Reading a designed interface on a GntR family transcriptional regulator, one mutation at a time

The target is a GntR family transcriptional regulator from a Saprospiraceae bacterium, possibly a single domain of it. Proteins of this family are bacterial regulators that bind DNA.

Target sequence: MEFKKSLSIFEQIGMSVQENIINESWKEGDRIPSVREFATNVQVNPNTVMRSYTLLQDMGILENRRGIGFFVANGARSRSIQSRKDQFAEEFLPELFKAIDQLGIGWDELKAYYFHWKNKNNHETQQ

The binder is a 64-residue miniprotein built from three helices.

Starting binder sequence: SSSDFEELLEDLEELENRKGSREELIKYGVVFIFLLDEGDIDGDDEEDIVKIADYFFKFSARLQ

The predicted pose of the binder on its target:
Amino acid sequence: MEFKKSLSIFEQIGMSVQENIINESWKEGDRIPSVREFATNVQVNPNTVMRSYTLLQDMGILENRRGIGFFVANGARSRSIQSRKDQFAEEFLPELFKAIDQLGIGWDELKAYYFHWKNKNNHETQQ
Amino acid sequence: SSSDFEELLEDLEELENRKGSREELIKYGVVFIFLLDEGDIDGDDEEDIVKIADYFFKFSARLQ
Repeated sequence: MEFKKSLSIFEQIGMSVQENIINESWKEGDRIPSVREFATNVQVNPNTVMRSYTLLQDMGILENRRGIGFFVANGARSRSIQSRKDQFAEEFLPELFKAIDQLGIGWDELKAYYFHWKNKNNHETQQ
Repeated sequence: SSSDFEELLEDLEELENRKGSREELIKYGVVFIFLLDEGDIDGDDEEDIVKIADYFFKFSARLQ
């Protein structure tokens, strides 16, 4: 796992846990690595991992079973997928529209680019 | 599953490897929006969609 400077370590841990759930490396109902095990594996402070696990529990993605550990909650995969989509819409889209406006790129030009990109993929399957 | 999301993910990985321009990243962001708006999204697509979304989230500072 490689940490990017534009995201906090706290956020990157949460994304990594959700990624494992989405790709089903960790299935719903599975026990996941303890806070200490995860922290050791990715070489981060256990307190930071605990913060991430606690947030994911609040989101209904993880479930803490006292004395046993953390588990992938029922419905966690769907909630993780939706959470990532919502974050994209909330964090990326405003910046994208701002950038389009700053560059002076017209909607017709963007639409033409999409059509070209789409047809390129279809064209590769012929001949 | 749809190859459109897989192809976009491949294009983004190639863009990162060659350190492509901010304008190119913006245009791929637009492609993603069009695919999401038009798409018949199935279960196989969802993993790729998340990878693409996370890609843009991590690099949103480049849009500044």

Nothing here was measured: a model generated the structures, and the effect of each mutation on binding was predicted by scoring the modelled interfaces.

The site lies mostly on helices of the target. One stretch is greasy and aromatic, with Phe88, Phe92, Leu93 and Leu96. Another holds Trp107, Leu110, Tyr113, Tyr114 and Trp117. Charged residues surround them, including Lys4, Arg84, Lys85, Glu91, Glu95 and Lys118. In the starting model, the binder's helix 1 lies near Trp117, helix 2 runs along both greasy stretches, and helix 3 covers Phe88, Phe92 and the charged residues beside them. Every trial below was made from the best design so far and compared with it.

Trial 1 made one mutation in helix 3, isoleucine in place of Ala53. By the model's reckoning, the variant was a stronger binder than the starting design, and it became the best design so far. Ala53 had touched only the target's Phe88. Isoleucine kept that contact and also reached Arg84 and Lys85. The likely reason is size: a larger greasy side chain covers more of the surface here than alanine can.

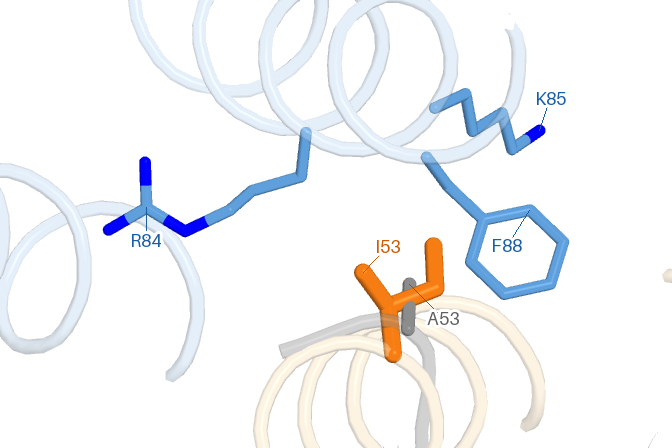
Close-up of isoleucine (orange) in place of Ala53 (gray) on the binder, with the target's Arg84, Lys85 and Phe88 in blue. Dashes in these pictures mark polar contacts in a single prediction; only those that persist from model to model count as bonds in the text.

Trial 2 combined three mutations: lysine in place of Glu13 in helix 1, and leucine in place of both Phe56 and Phe57 in helix 3. Given these, the model would expect improved binding, so all three were carried forward. Residue 13 had no steady contact with the target before or after. Leu56 kept Phe92 but lost Phe88, and Leu57 kept Gln87, Glu91 and Phe92 but also lost Phe88. The contacts became fewer, so they do not explain the gain, and the trial cannot say which mutation brought it.

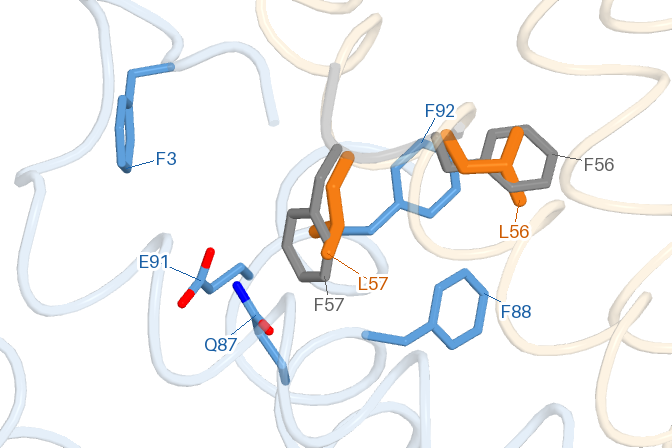
Close-up of leucine in place of Phe56 and Phe57, with the target's Phe3, Gln87, Phe88, Glu91 and Phe92.

Trial 3 changed three residues of helix 2: proline in place of Val31, asparagine in place of Phe32 and glutamine in place of Glu38. As for this combination, the binder was predicted to bind far worse, and it was dropped. Val31 had sat against the target's Tyr114 and Trp117, Phe32 against Phe88, and Glu38 had hydrogen-bonded to Tyr114. The model could not place the variant reliably, so its new contacts cannot be read. Proline is a plausible culprit, since it disrupts the middle of a helix, but the three were never separated.

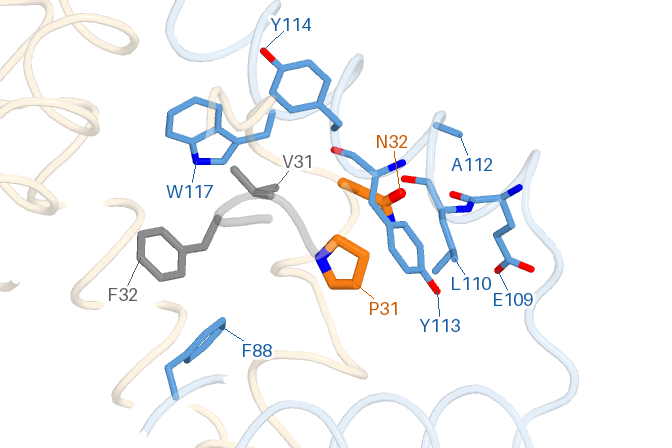
Close-up of proline in place of Val31 and asparagine in place of Phe32, laid onto the earlier design's pose, with the target's Phe88, Glu109, Leu110, Ala112, Tyr113, Tyr114 and Trp117.

Trial 4 changed three residues of helix 3: aspartate in place of Glu47, asparagine in place of Asp54 and tyrosine in place of Leu63. When these were introduced into the best design so far, predicted binding to the target was weakened, and they were not kept. Asp47 still touched Asn23 but no longer Ile22. Asn54 exchanged a salt bridge with Arg84 for a hydrogen bond to Glu19 and contact with Met15. Leu63 had rested on Phe92, Glu95 and Leu96, whereas Tyr63 held no steady contact. That last loss may matter most, though the trial does not isolate it.

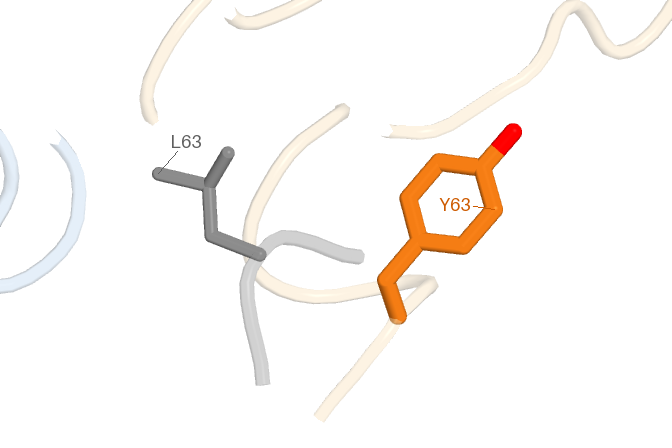
Close-up of tyrosine in place of Leu63, with the old binder laid onto the new pose and no target residue close enough to be drawn.

Trial 5 made one mutation in helix 1, arginine in place of Glu7. Looking at this change, the predicted binding verdict was neutral, and the best design so far stayed as it was. Both side chains lay against the target's Trp117 and Asn121. Arginine added a hydrogen bond to Asn121 but also came near Lys120, which carries the same charge. Perhaps the two effects roughly cancel.

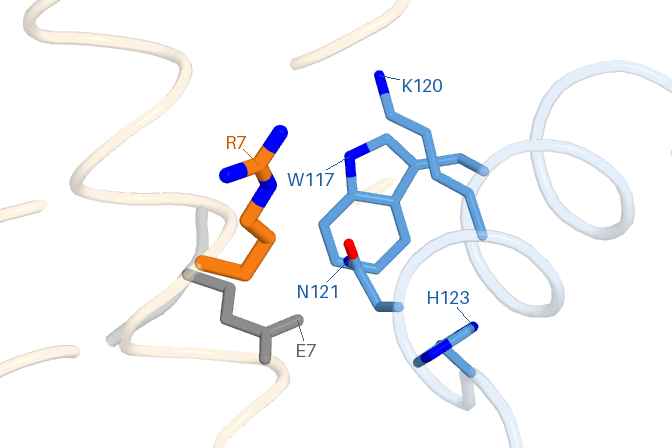
Close-up of arginine in place of Glu7, with the target's Trp117, Lys120, Asn121 and His123.

Trial 6 changed helix 2 at three places: asparagine in place of Val30, aspartate in place of Phe34 and aspartate in place of Glu38. So, this variant versus the best design so far: it was predicted to bind much weaker, and it was set aside. Val30 had touched the target's Leu110 and Tyr113, and Phe34 had nestled among Trp107, Leu110, Lys111 and Tyr114. No dependable pose came back for the variant. Polar side chains probably suit this greasy surface poorly, but the blame cannot be divided.

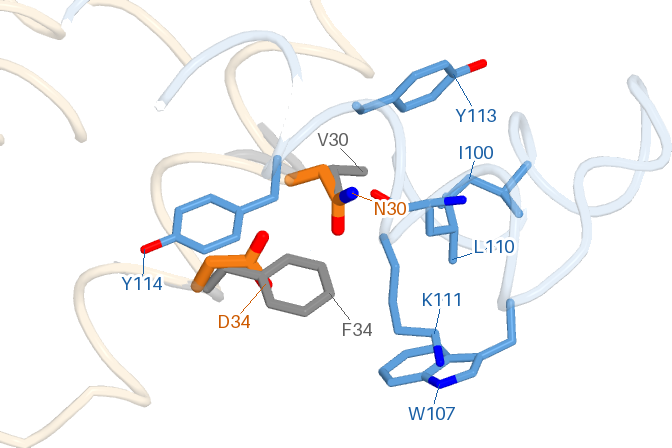
Close-up of aspartate in place of Phe34 and asparagine in place of Val30, laid onto the earlier design's pose, with the target's Ile100, Trp107, Leu110, Lys111, Tyr113 and Tyr114.

Trial 7 put phenylalanine in place of Glu7, lysine in place of Val30 and lysine in place of Glu47, one mutation in each helix. By the model's reckoning, this was a far weaker binder than the best design so far, which remained unchanged. The old contacts were Trp117 and Asn121 for Glu7, Leu110 and Tyr113 for Val30, and Ile22 and Asn23 for Glu47. The new ones are unknown, because the modelled complex was not trustworthy. A charge at position 30, beside Leu110, is one likely problem among three candidates.

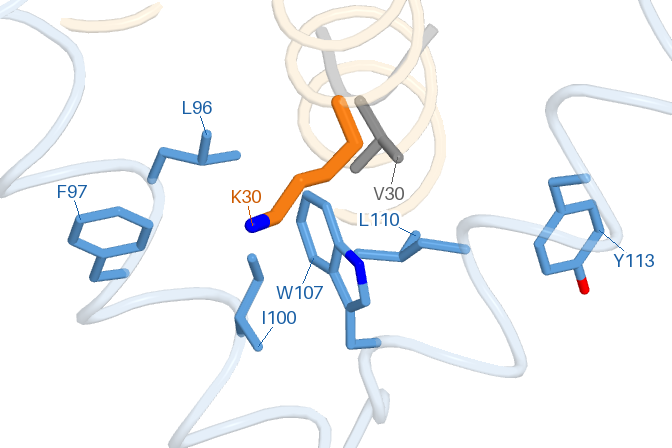
Close-up of lysine in place of Val30, with the target's Leu96, Phe97, Ile100, Trp107, Leu110 and Tyr113.

Trial 8 put methionine in place of Glu38 in helix 2, with tyrosine in place of Lys58 and lysine in place of Ser60 in helix 3. Given these, the model would expect improved binding, and the variant became the best design so far. Met38 rested on Tyr114, to which Glu38 had hydrogen-bonded. Residue 58 went from no steady contact to touching Lys4 and Ser6, with a hydrogen bond from its backbone to Ser6. Ser60 had touched only Phe92, while Lys60 also reached Glu95 and Glu91, forming a salt bridge with Glu91. Opposite charges plausibly helped at position 60, but the three mutations share the credit.

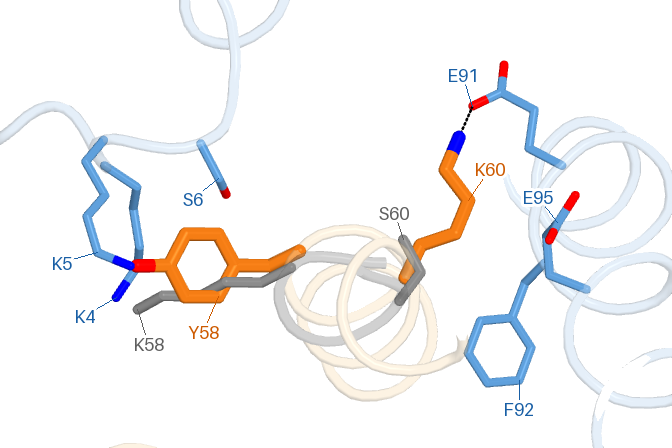
Close-up of tyrosine in place of Lys58 and lysine in place of Ser60, with the target's Lys4, Lys5, Ser6, Glu91, Phe92 and Glu95.

Trial 9 returned to position 53 alone, with lysine in place of Ile53. As for this mutation, the binder was predicted to bind far worse, and Ile53 stayed. Isoleucine had lain against Arg84, Lys85 and Phe88. The variant gave no reliable pose, but a positive charge beside two others is a likely source of trouble.

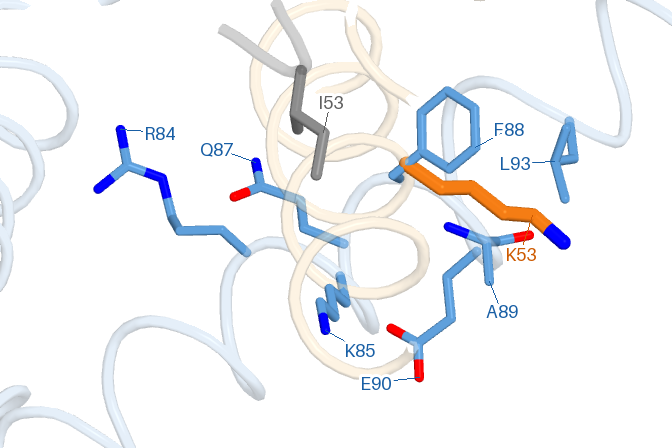
Close-up of lysine in place of Ile53, laid onto the earlier design's pose, with the target's Arg84, Lys85, Gln87, Phe88, Ala89, Glu90 and Leu93.

Trial 10 put alanine in place of Leu8 in helix 1, threonine in place of Lys27 in helix 2 and lysine in place of Leu57 in helix 3. When these were introduced into the best design so far, predicted binding was severely weakened, and none was kept. Leu8 had covered part of Trp117, Lys27 had touched Tyr113 and Leu57 had touched Gln87. With no credible pose, the new contacts stay unknown. Alanine's small size may leave Trp117 less covered, but this is only one of three possible causes.

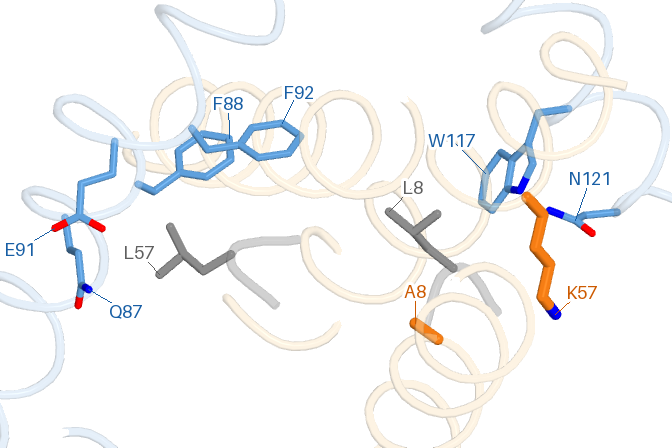
Close-up of lysine in place of Leu57 and alanine in place of Leu8, laid onto the earlier design's pose, with the target's Gln87, Phe88, Glu91, Phe92, Trp117 and Asn121.

Trial 11 put glutamate in place of Asp11 in helix 1, with threonine in place of Ile26 and arginine in place of Phe34 in helix 2. Looking at this set, the predicted verdict was strongly unfavorable, and the best design so far stood. Asp11 had hydrogen-bonded to Trp117, Ile26 had touched Leu96 and Ala99, and Phe34 had sat among Trp107, Leu110, Lys111 and Tyr114. The variant's pose was too uncertain to interpret. Arginine near Lys111 would bring like charges together, a possible but unisolated cause.

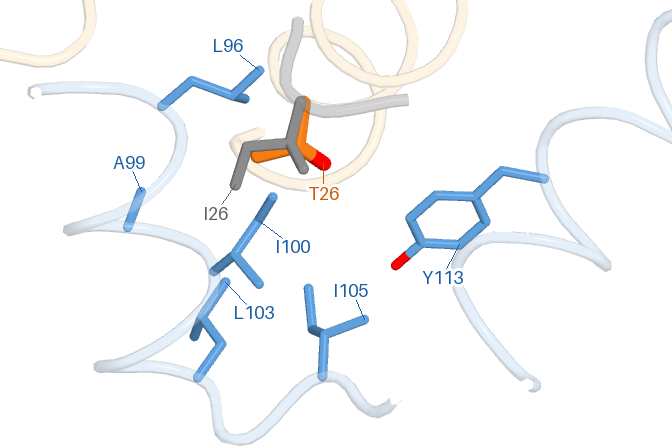
Close-up of threonine in place of Ile26, laid onto the earlier design's pose, with the target's Leu96, Ala99, Ile100, Leu103, Ile105 and Tyr113.

Trial 12 put aspartate in place of Glu7, lysine in place of Val30 and lysine in place of Tyr58. So, this variant versus the best design so far: it was predicted to bind much weaker, and it was rejected. Glu7 had touched Trp117 and Asn121, Val30 had touched Leu110 and Tyr113, and Tyr58 had met Lys4 and Ser6. Again the model settled on no convincing pose. Lysine at position 30 also featured in trial 7, which deepens suspicion of a charge there without proving it.

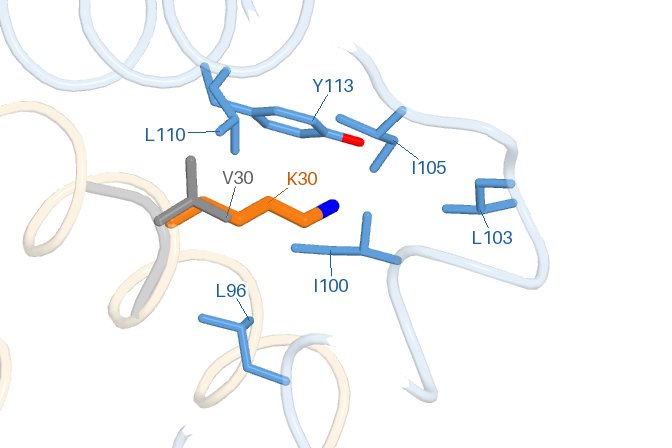
Close-up of lysine in place of Val30, with the target's Leu96, Ile100, Leu103, Ile105, Leu110 and Tyr113.

Trial 13 made a single mutation, glutamine in place of Glu7. By the model's reckoning, the variant was about as good a binder as the best design so far, which was kept. Glutamine touched the same Trp117 and Asn121. The two side chains are similar in size, so the negative charge itself seems to matter little here.

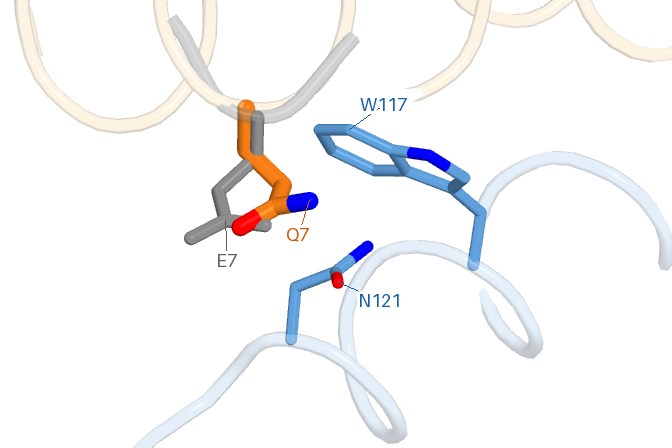
Close-up of glutamine in place of Glu7, with the target's Trp117 and Asn121.

Trial 14 put tyrosine in place of Leu8, alanine in place of Val31 and glycine in place of Leu56. Given these, the model would expect greatly diminished binding, and they were discarded. Leu8 had touched Trp117, Val31 had touched Tyr114 and Trp117, and Leu56 had touched Phe88 and Phe92. No firm pose emerged to show what replaced them. Glycine has no side chain to cover the two phenylalanines, which may explain part of the loss.

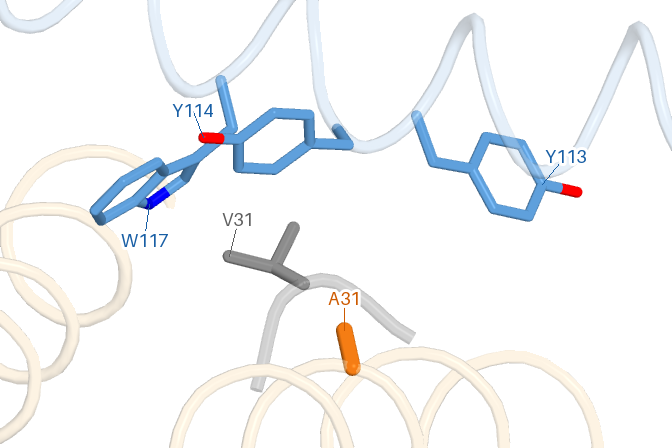
Close-up of alanine in place of Val31, laid onto the earlier design's pose, with the target's Tyr113, Tyr114 and Trp117.

Trial 15 made one mutation in helix 3, isoleucine in place of Glu47. As for this change, the binder was predicted to bind far worse, and Glu47 was retained. Glu47 had touched Asn23. Isoleucine made only faint contact with Ile22 and Arg77, and the whole binder shifted, losing Glu16's salt bridge with Lys4 and Arg22's hydrogen bond to Gln102. A greasy side chain probably suits this polar edge poorly, though the contacts do not show why the shift was so costly.

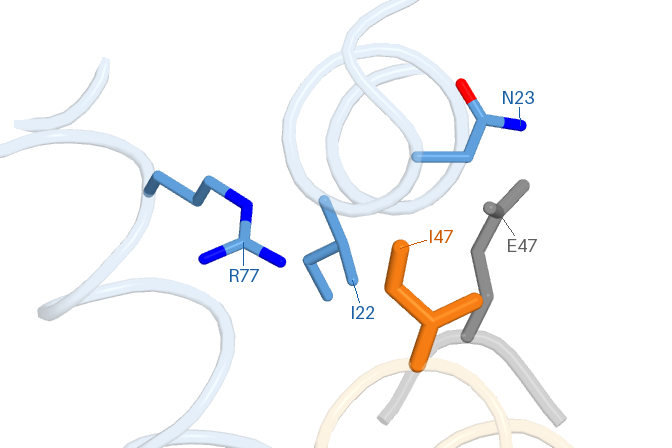
Close-up of isoleucine in place of Glu47, with the target's Ile22, Asn23 and Arg77.

Trial 16 made one mutation in helix 2, lysine in place of Arg22. When it was introduced into the best design so far, predicted binding was left essentially unchanged, and the arginine remained. Arg22 had hydrogen-bonded to Gln102, while Lys22 only grazed Ala99 and Gln102. That bond therefore seems to contribute little.

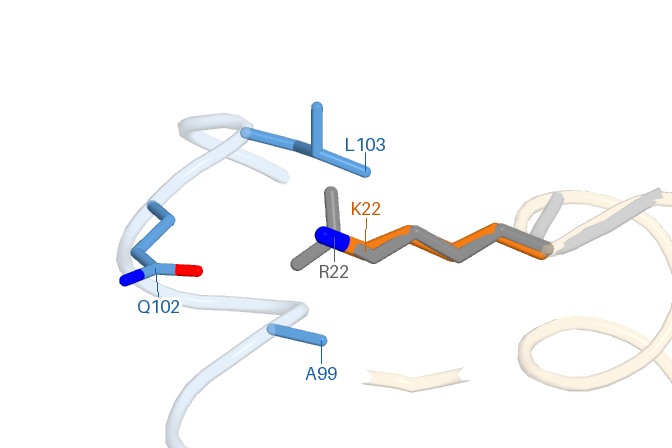
Close-up of lysine in place of Arg22, with the target's Ala99, Gln102 and Leu103.

Trial 17 made one mutation near the end of helix 3, alanine in place of Leu63. Looking at it, the predicted verdict was strongly unfavorable, and Leu63 stayed. Leucine had covered Phe92, Glu95 and Leu96, and alanine held no steady contact with the target. Lys60's salt bridge with Glu91 disappeared too. Alanine is probably too short to fill leucine's place.

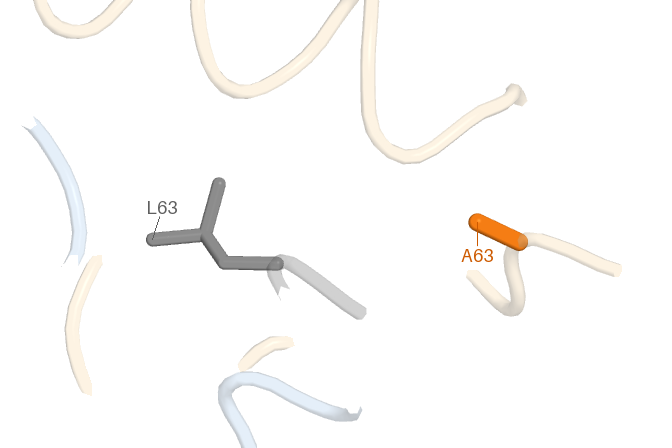
Close-up of alanine in place of Leu63, with the old binder laid onto the new pose and no target residue close enough to be drawn.

The best design overall was therefore the one from trial 8, which also carries the mutations of trials 1 and 2. It is predicted to bind far better than the starting design, and its modelled interface is confident.

Best binder sequence: SSSDFEELLEDLKELENRKGSREELIKYGVVFIFLLDMGDIDGDDEEDIVKIIDYLLYFKARLQ

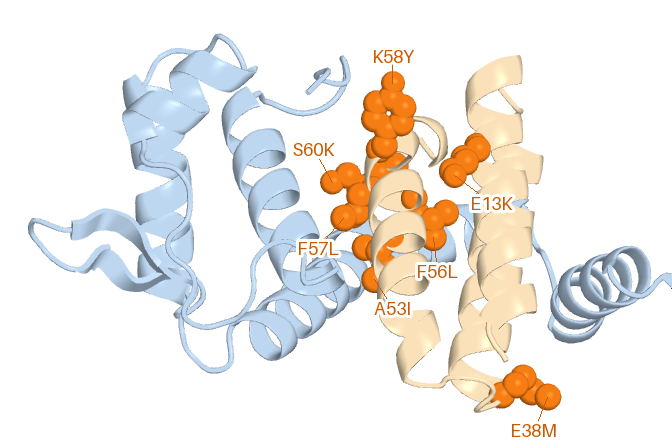
The whole complex, with the target in pale blue, the binder in pale orange and the side chains that differ from the starting design as orange spheres.

What does this target want from a binder? The predictions favor a greasy face on helices 2 and 3. The clearest evidence comes from single mutations: position 53 favors isoleucine over alanine and strongly disfavors lysine beside Arg84 and Lys85, while position 63 needs leucine rather than alanine. Tyrosine at 63 also appeared in a weaker variant, but with two other mutations. Leucine at 56 and 57 came with a gain, again in company.

Positions 8, 26, 30, 31 and 34 hold greasy side chains against Trp117, Leu96, Leu110 and Tyr114. Every variant that altered them was predicted to be far worse, but always with several mutations at once, so keeping them is prudent rather than proven. The same caution applies to avoiding proline within helix 2.

At the polar edges, the predictions favor glutamate over isoleucine at 47. Lysine at 60, facing Glu91 and Glu95, looks suitable, as do methionine at 38 and tyrosine at 58, though these three were tested only together. Asp4, Glu16 and Asp54 pair with Lys118, Lys4 and Arg84, which makes acidic side chains sensible there, although none was tested alone. Positions 7 and 22 are more forgiving: glutamate, glutamine and arginine were predicted to be about equal at 7, as were arginine and lysine at 22.